Scientist: The target is a bacterial phosphate acetyl/butaryl transferase domain-containing protein: MTTTAPAANAALTSFAEIRSRARELGPKRVGVVLADDDVALAAASGALLEGIAQPVLIGDERRIRVHAESLGLLELAEHAEYVASDHDAGEAARVAVGLAREGGIDILMKGHLRTDQLLHPILDKQKGLRTGHLLCDIAVCEFPGVNGPRLVGLSDGGVNVAPTFDQKRQILLAALGVLHCLGIAHPKIAVLSALEVVIDAMPSTKEARALAQLAATGAFGEADVFGPLALDNALFEWAARAKGISHPVAGHADFLLMPNIEAANALAKAVIFLAGWRFAHVVAGATVPLLIPSRVEGAHDKMNSIALGVLYAAR

The starting design is a 68-residue minibinder: MIVDLKDPNGKTVKVEIPEEDMEEILYALERAINIDSDLLSEEELKLVKSIRLQVHTAYYRYKKRNRR

Computed backbone of the complex, before any changes:
């Protein structure tokens, strides 16, 4: 049995609020796989000190403890839980997956290993963490705004390369789970394309309209789903008005369902690198949330992803 | 808040940073490391990484002490 966040009627608007909510939900155990890494240790230390999560550091225990101490992360070194494995990506990942299967950790976070080395044991049919659901990379971005910060999700920038219509439906369902954790009771989902009108030459416009029609049958519960929409029409009311678009989603999207991985990945990187906006993401669809940050995501971004994972794990 | 930073020679420099600016400073340091690193020498990058870690740790220790 999972508990719902106490303030379900108040949508969260910032990562500061996500971290505060994660603290309120009580300790979740975050397994850091092959934790012998400066940035991963810094993120784990911040999460421990902020009360967001209890780190479980997986790998060569002596190496990890010495590394944390050498970085001055003394509270982490003393109060983290350590689970020994060889200093080997495959072994650390298998140990971490085993712990998750036994309920010993609630969230898996990639440490100093490649994504494929982590996913391989996760996707093992007998000893993995499969649920039968599609793995979906759900990102959340914090937008600064004139009325304060705003959270907008996007997907799929990391896992589903060229999702079919049914896979887009499944990504949307995974996204609703994350948006619910953010306290968004009536999600507004924009299905993105390059245009706001349906044309045969651009299949993503047809798929977007079909998803919106599917939503009208109640397939997505309380969510409003609308598309096709271009990015500006989805996010900015003035841009939607300039095109004559009148729909609750237009200009007010809580989530952007992207047509393919290239579009989603490019937008996510523009948010991070060009706009400098705050970013976190979680992979849904396994038995526990997976945090698979890239090497360019810093300790703060990793802490925000831990907090997001805590909210998602507590659902 | 006061942040004690150690330079490469172990000398401590005290820097006063408003608490409300700490997260923005941490994001700026992360940006320098992850995005602007091509503008930094190898030695400058090492220094920025050291400063980032020291500021990060000081900030979260401060928050823990003052959460009461």
């Amino acid at each position: 049995m999972t508990t719902t966040a106490p303030a379900a009627n108040a949508a969260l608007t910032s990562f500061a609020e996500i971290r505060s909510r994660a603290r309120e939900l009580g300790p979740k155990r975050v397994g850091v796989v092959l934790a012998d890494d400066d940035v991963a240790l810094a993120a784990a230390s911040g999460a421990l000190l902020e009360g967001i999560a209890q780190p479980v550091l997986i790998g060569d225990e002596r190496r990890i403890r010495v590394h944390a101490e050498s970085l001055g992360l003394l509270e982490l070194a003393e109060h983290a839980e350590y689970v020994a494995s060889d200093h080997d990506a495959g072994e650390a990942a298998r140990v971490a997956v085993g712990l998750a299967r036994e309920g010993g950790i609630d969230i898996l976070m990639k440490g100093h290993l490649r994504t494929d080395q982590l996913l391989h044991p996760i996707l093992d049919k007998q000893k993995g963490l499969r649920t039968g659901h599609l793995l979906c990379d759900i990102a959340v971005c914090e937008f600064p705004g004139v009325n304060g910060p705003r959270l907008v999700g996007l997907s799929d920038g990391g896992v589903n390369v060229a999702p079919t219509f049914d896979q887009k439906r499944q990504i949307l369902l995974a996204a609703l789970g994350v948006l619910h954790c953010l306290g968004i009771a009536h999600p507004k989902i924009a299905v993105l394309s390059a245009l706001e009108v349906v044309i045969d030459a651009m299949p993503s416009t047809k798929e977007a309209r079909a998803l919106a029609q599917l939503a009208a049958t109640g397939a997505f519960g309380e969510a409003d789903v609308f598309g096709p929409l271009a990015l500006d029409n989805a996010l900015f009311e003035w841009a939607a008005r300039a095109k004559g678009i009148s729909h609750p989603v237009a200009g007010h999207a809580d989530f952007l369902l992207m047509p393919n991985i290239e579009a989603a990945n490019a937008l996510a990187k523009a948010v991070i690198f060009l706009a400098g906006w705050r970013f976190a993401h979680v992979v849904a669809g396994a038995t526990v949330p997976l945090l698979i940050p890239s090497r360019v995501e810093g300790a703060h971004d990793k802490m925000n992803s831990i907090a997001l994972g805590v909210l998602y794990a507590a659902r | 808040m006061i942040v004690d930073l150690k330079d490469p020679n172990g000398k401590t420099v005290k820097v006063e940073i408003p608490e409300e600016d700490m997260e923005e400073i941490l994001y700026a340091l992360e940006r320098a490391i992850n995005i602007d690193s091509d503008l930094l020498s190898e030695e400058e990058l090492k220094l920025v990484k050291s400063i980032r870690l020291q500021v990060h740790t000081a900030y979260y220790r401060y928050k823990k002490r003052n959460r009461r």

How does it sit?

Colleague: All structures and binding outcomes here are computed, not measured. On the binder's first helix, Glu23 pairs with target Arg19, Tyr27 lies against target Arg278 and His300, and Glu30 hydrogen-bonds to the target backbone at Ala299. On its second helix, His56 meets target Ala42, while Tyr60 rests among target Gly46, Leu49, His300 and Met303.

Scientist: Is the interaction likely to be reinforced by swapping binder Tyr27 to Thr and Asn34 to Glu?

Colleague: No, it is predicted to be undermined. Tyr27 offers ring packing and a hydrogen bond to target Asn304, and Asn34 bonds to the backbone of target Val296. The variant has no reliable placement, so its contacts are unknown and neither swap can be singled out.

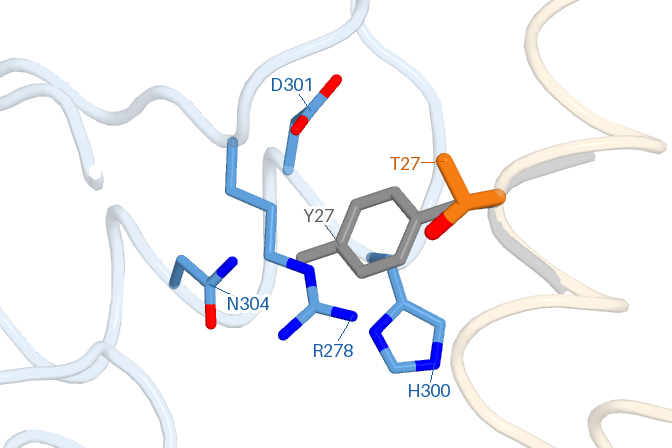
Tyr27 (gray) to Thr (orange), overlaid on the earlier pose, with target Arg278, His300 and Asn304 in blue. Each close-up shows one of several predicted models, with close polar atoms joined by dashes; only those that persist from model to model count as bonds in the text.

Scientist: What is the net effect of Tyr60 to Trp?

Colleague: A net gain in predicted binding, making this the baseline. Trp gives up tyrosine's hydrogen bond to target His300 but keeps its packing and reaches target Arg19 and Glu50. The larger ring probably fills the site better. Binder Lys63 also loses both its unfavorable approach to Arg19 and its salt bridge with Glu50.

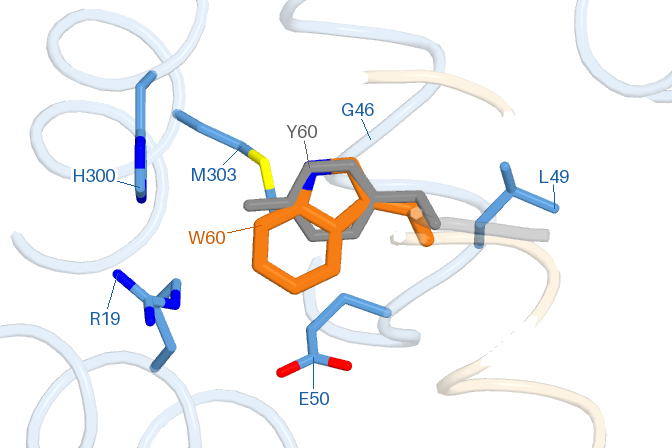
Tyr60 to Trp among target Arg19, Gly46, Leu49, Glu50, His300 and Met303.

Scientist: Does Arg52 to Phe retain, exceed or fall short of the baseline's binding?

Colleague: It exceeds it in the prediction and is carried forward. Arg only grazes target Val39, whereas Phe settles against target Ala299. A nonpolar ring plausibly suits that methyl group better than a charged chain would.

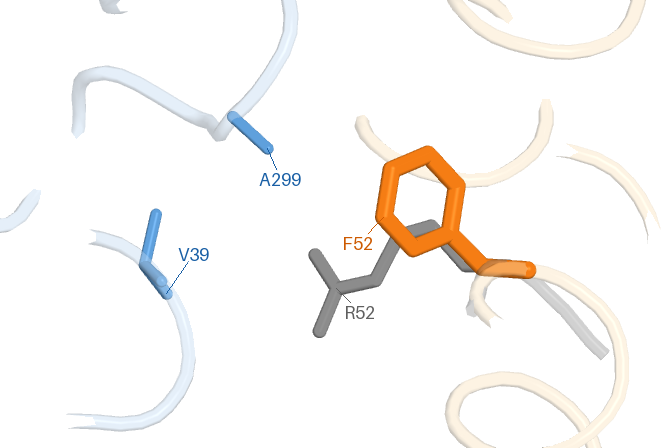
Arg52 to Phe beside target Val39 and Ala299.

Scientist: Is Leu53 to Phe harmful or helpful?

Colleague: Neither, the model suggests, so Leu stays. Phe keeps the second helix's contact with target Leu71 and adds target Asp38 and Ala42, but touching more residues brings no evident benefit.

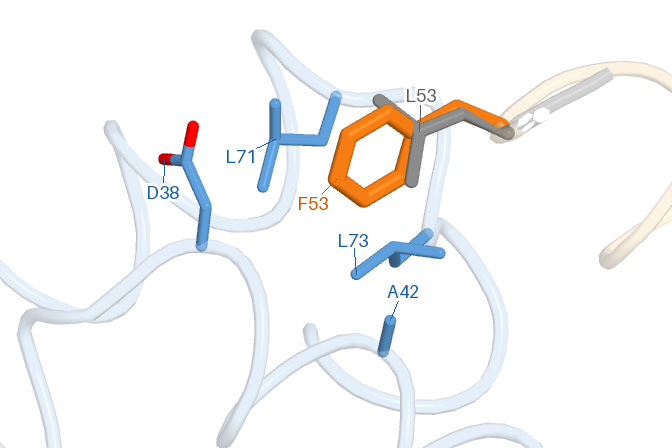
Leu53 to Phe near target Asp38, Ala42 and Leu71.

Scientist: Are Glu30 to Gln and Trp60 to Tyr together likely to reinforce the interaction?

Colleague: No, they are expected to undermine it. Gln keeps the bonds to the target backbone and adds one to target Asp301, but loses packing against target Ala299. Tyr regains its bond to target His300. The earlier step at position 60 makes the smaller ring a suspect, though Gln's share is unknown.

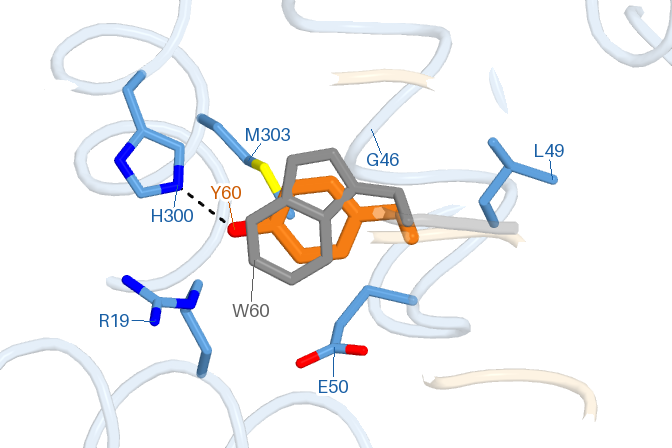
Trp60 to Tyr among target Leu49, Glu50, His300 and Met303.

Scientist: What is the net effect of Trp60 to Phe?

Colleague: A net loss in modelled binding. Phe touches the same target residues as Trp, perhaps covering them less fully. Binder Lys63 also replaces binder Arg67 in pairing with target Glu50, and again sits near the like charge of target Arg19.

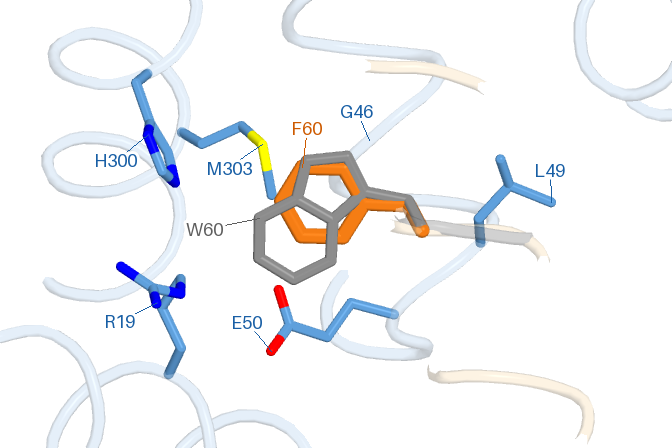
Trp60 to Phe with target Gly46, Leu49, Glu50 and Met303.

Scientist: How does Glu23 to Leu with Trp60 to Tyr measure up to the baseline?

Colleague: Its predicted binding falls far short. Leu cannot form the salt bridge with target Arg19 and scarcely reaches target His300, although Tyr hydrogen-bonds to both. Losing the acid probably compounds the cost of the smaller ring.

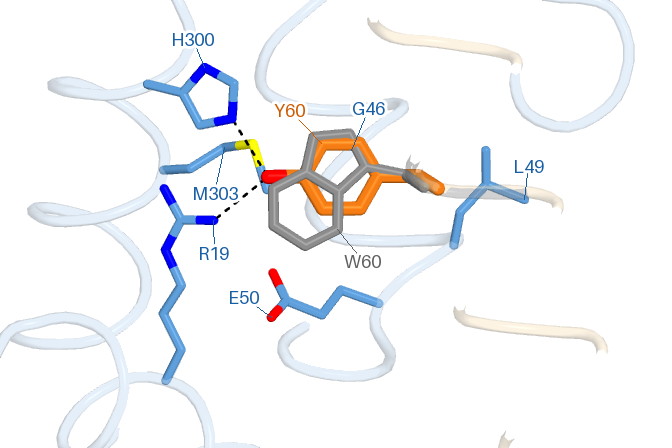
Trp60 to Tyr beside target Arg19, Leu49 and His300.

Scientist: Is Phe52 to Tyr harmful or helpful?

Colleague: Very harmful, by the prediction. Both rings lie against target Ala299, so the contacts don't explain it. One possibility is that the added hydroxyl is partly buried without a partner.

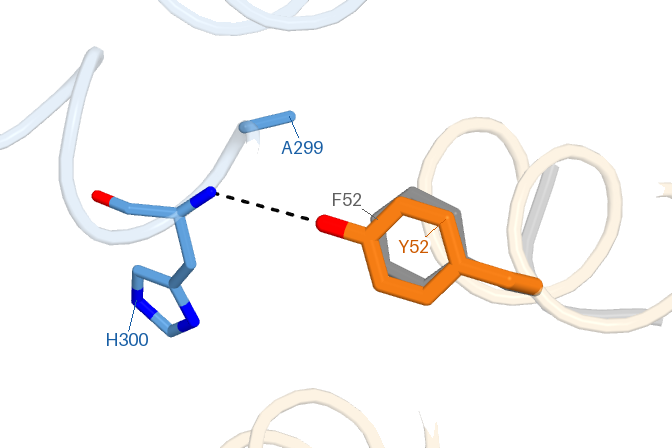
Phe52 to Tyr near target Ala299 and His300.

Scientist: Would His56 to Thr with Arg61 to Ile reinforce the interaction?

Colleague: No, the model has it weakening. Thr bonds to target His300 but loses histidine's packing and backbone bond at target Ala42. Further along the helix, Ile touches target Leu49 and Glu75 but forfeits arginine's salt bridge to the latter. Binder Phe52 also leaves target Ala299. Either swap could be responsible.

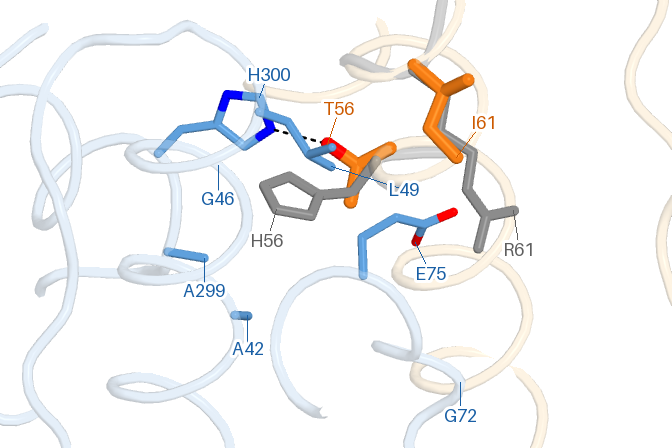
His56 to Thr and Arg61 to Ile with target Ala42, Leu49, Glu75 and His300.

Scientist: What is the net effect of Glu23 to Lys?

Colleague: A large net loss in predicted binding. The variant cannot be placed with confidence, but a positive charge replaces the partner of target Arg19, so repulsion is a reasonable inference.

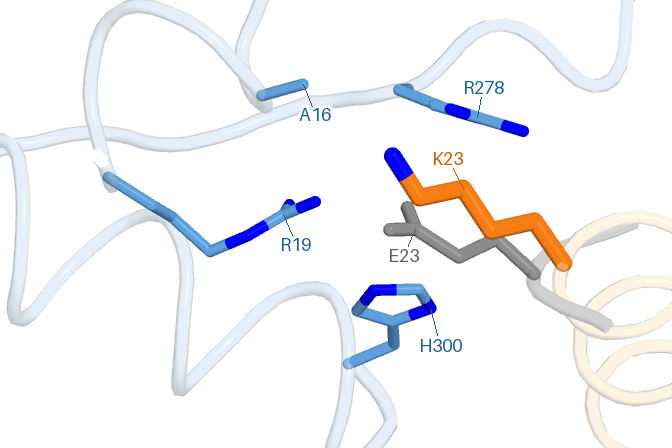
Glu23 to Lys, overlaid on the earlier pose, near target Arg19 and His300.

Scientist: Does Tyr27 to Lys with Asn34 to Leu retain, exceed or fall short of the baseline's binding?

Colleague: It roughly retains it, as modelled, and the baseline stands. Lys trades tyrosine's contacts for a backbone bond to target Gly276, close to the positive target Arg278. Leu packs against target Val296, which Asn now only brushes. The effects may offset each other.

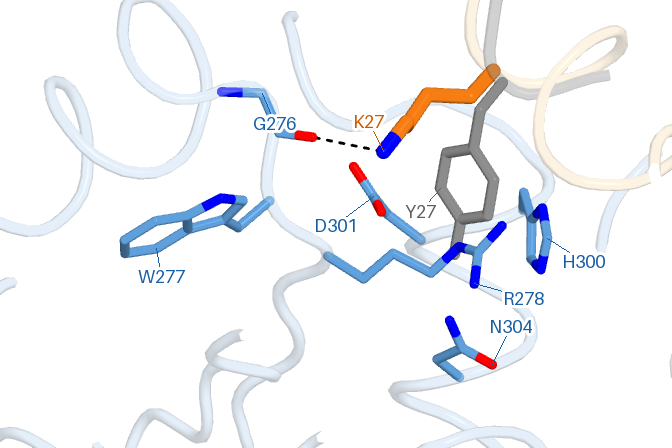
Tyr27 to Lys among target Gly276, Arg278, His300 and Asn304.

Scientist: Is Leu26 to His harmful or helpful?

Colleague: It is predicted to be very harmful. Leu26, on the first helix, only skims target His300, and the variant has no dependable pose, so contacts offer little explanation. Perhaps leucine supports the binder's own helix packing in a way a polar ring cannot.

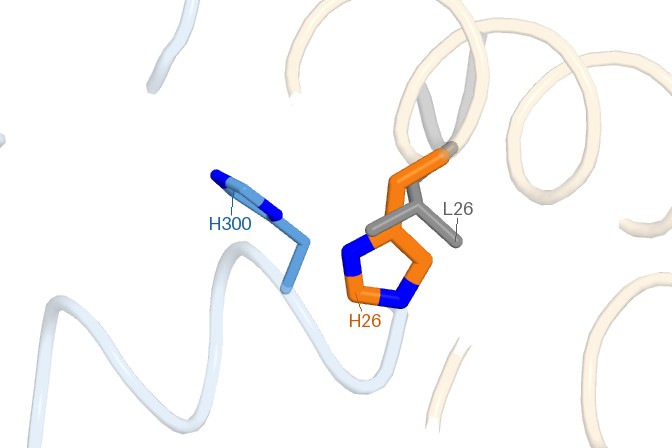
Leu26 to His beside target His300.

Scientist: Is the interaction likely to be reinforced by Phe52 to Trp with Leu53 to Ile?

Colleague: No, it is expected to stay about as it is, so neither is kept. The ring at 52 shifts from target Ala299 to target Ala42, and Ile still meets target Leu71. This looks like an exchange of comparable nonpolar contacts.

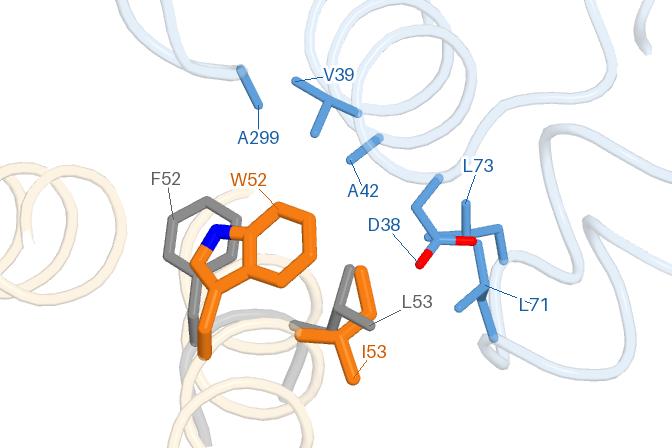
Phe52 to Trp and Leu53 to Ile with target Ala42, Leu71 and Ala299.

Scientist: What is the net effect of Tyr27 to His with Lys63 to Gly?

Colleague: A net loss in computed binding. His bonds to the backbone of target Gly276 but loses tyrosine's packing and its bond to target Asn304. Lys63 hardly contacts target Glu50, and Gly makes no lasting contact, though it could loosen the second helix. This step cannot separate the two effects.

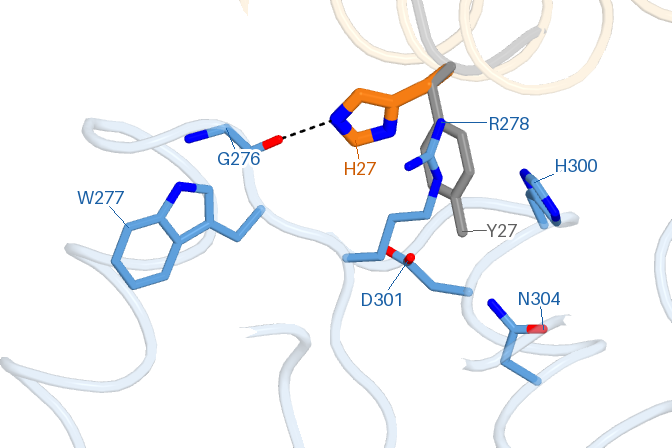
Tyr27 to His near target Gly276, Arg278, His300 and Asn304.

Scientist: Does Arg31 to Asp with His56 to Phe retain, exceed or fall short of the baseline's binding?

Colleague: It is predicted to exceed it, and both swaps are kept. On the first helix, Asp gives up arginine's backbone bond to target Phe273 and takes over from binder Glu24 in pairing with target Arg278, despite the like charge of target Asp301 nearby. Phe loses histidine's backbone bond to target Ala42 but nestles among target Ala42, Gly46, Ala299, His300 and Met303. Charge pairing, fuller packing or both may account for the gain.

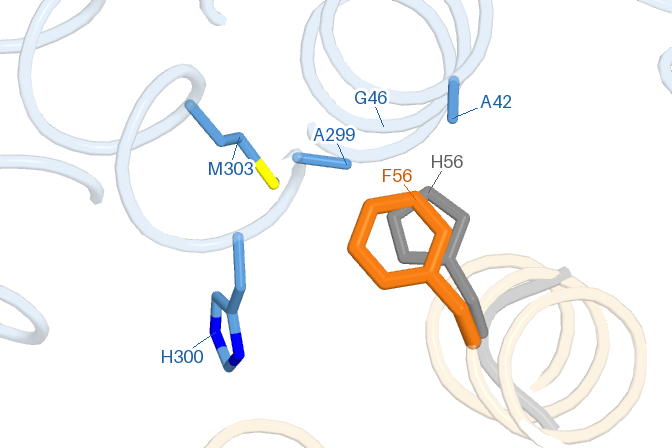
His56 to Phe among target Ala42, Gly46, Ala299, His300 and Met303.

Scientist: Which design is best overall?

Colleague: The one combining Arg31 to Asp, Arg52 to Phe, His56 to Phe and Tyr60 to Trp. Its predicted binding is far better than the start's, and its interface is confidently modelled: MIVDLKDPNGKTVKVEIPEEDMEEILYALEDAINIDSDLLSEEELKLVKSIFLQVFTAYWRYKKRNRR

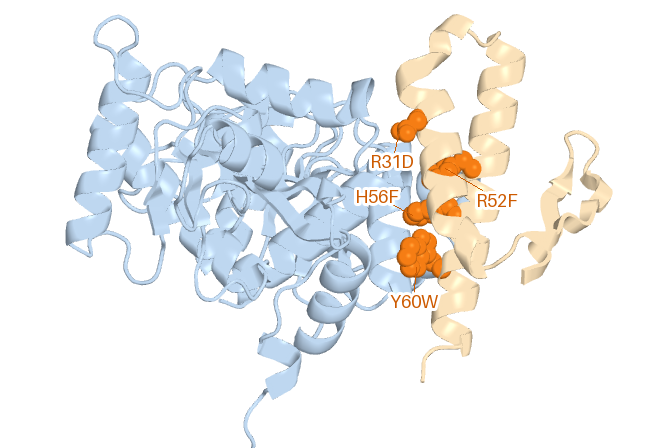
The final complex, with the target pale blue, the binder pale orange and the changed side chains as orange spheres.

Scientist: So what does this target want from a binder?

Colleague: On the binder's second helix, the predictions favor aromatic rings without hydroxyls: Phe52 against target Ala299, the broad Trp60 over target Gly46, Leu49 and Met303, and Phe56 between them. On the first helix they favor acids facing target arginines, Glu23 at Arg19 and Asp31 at Arg278, although Asp31 and Phe56 are supported only as a pair. Binder Leu26, Tyr27 and Glu30 gather around target His300, with Tyr27 replaceable in at least one combination.

They argue against a positive charge at binder position 23, histidine at 26, tyrosine at 52 and a smaller ring at 60. Extra bulk at 53 brings no predicted gain.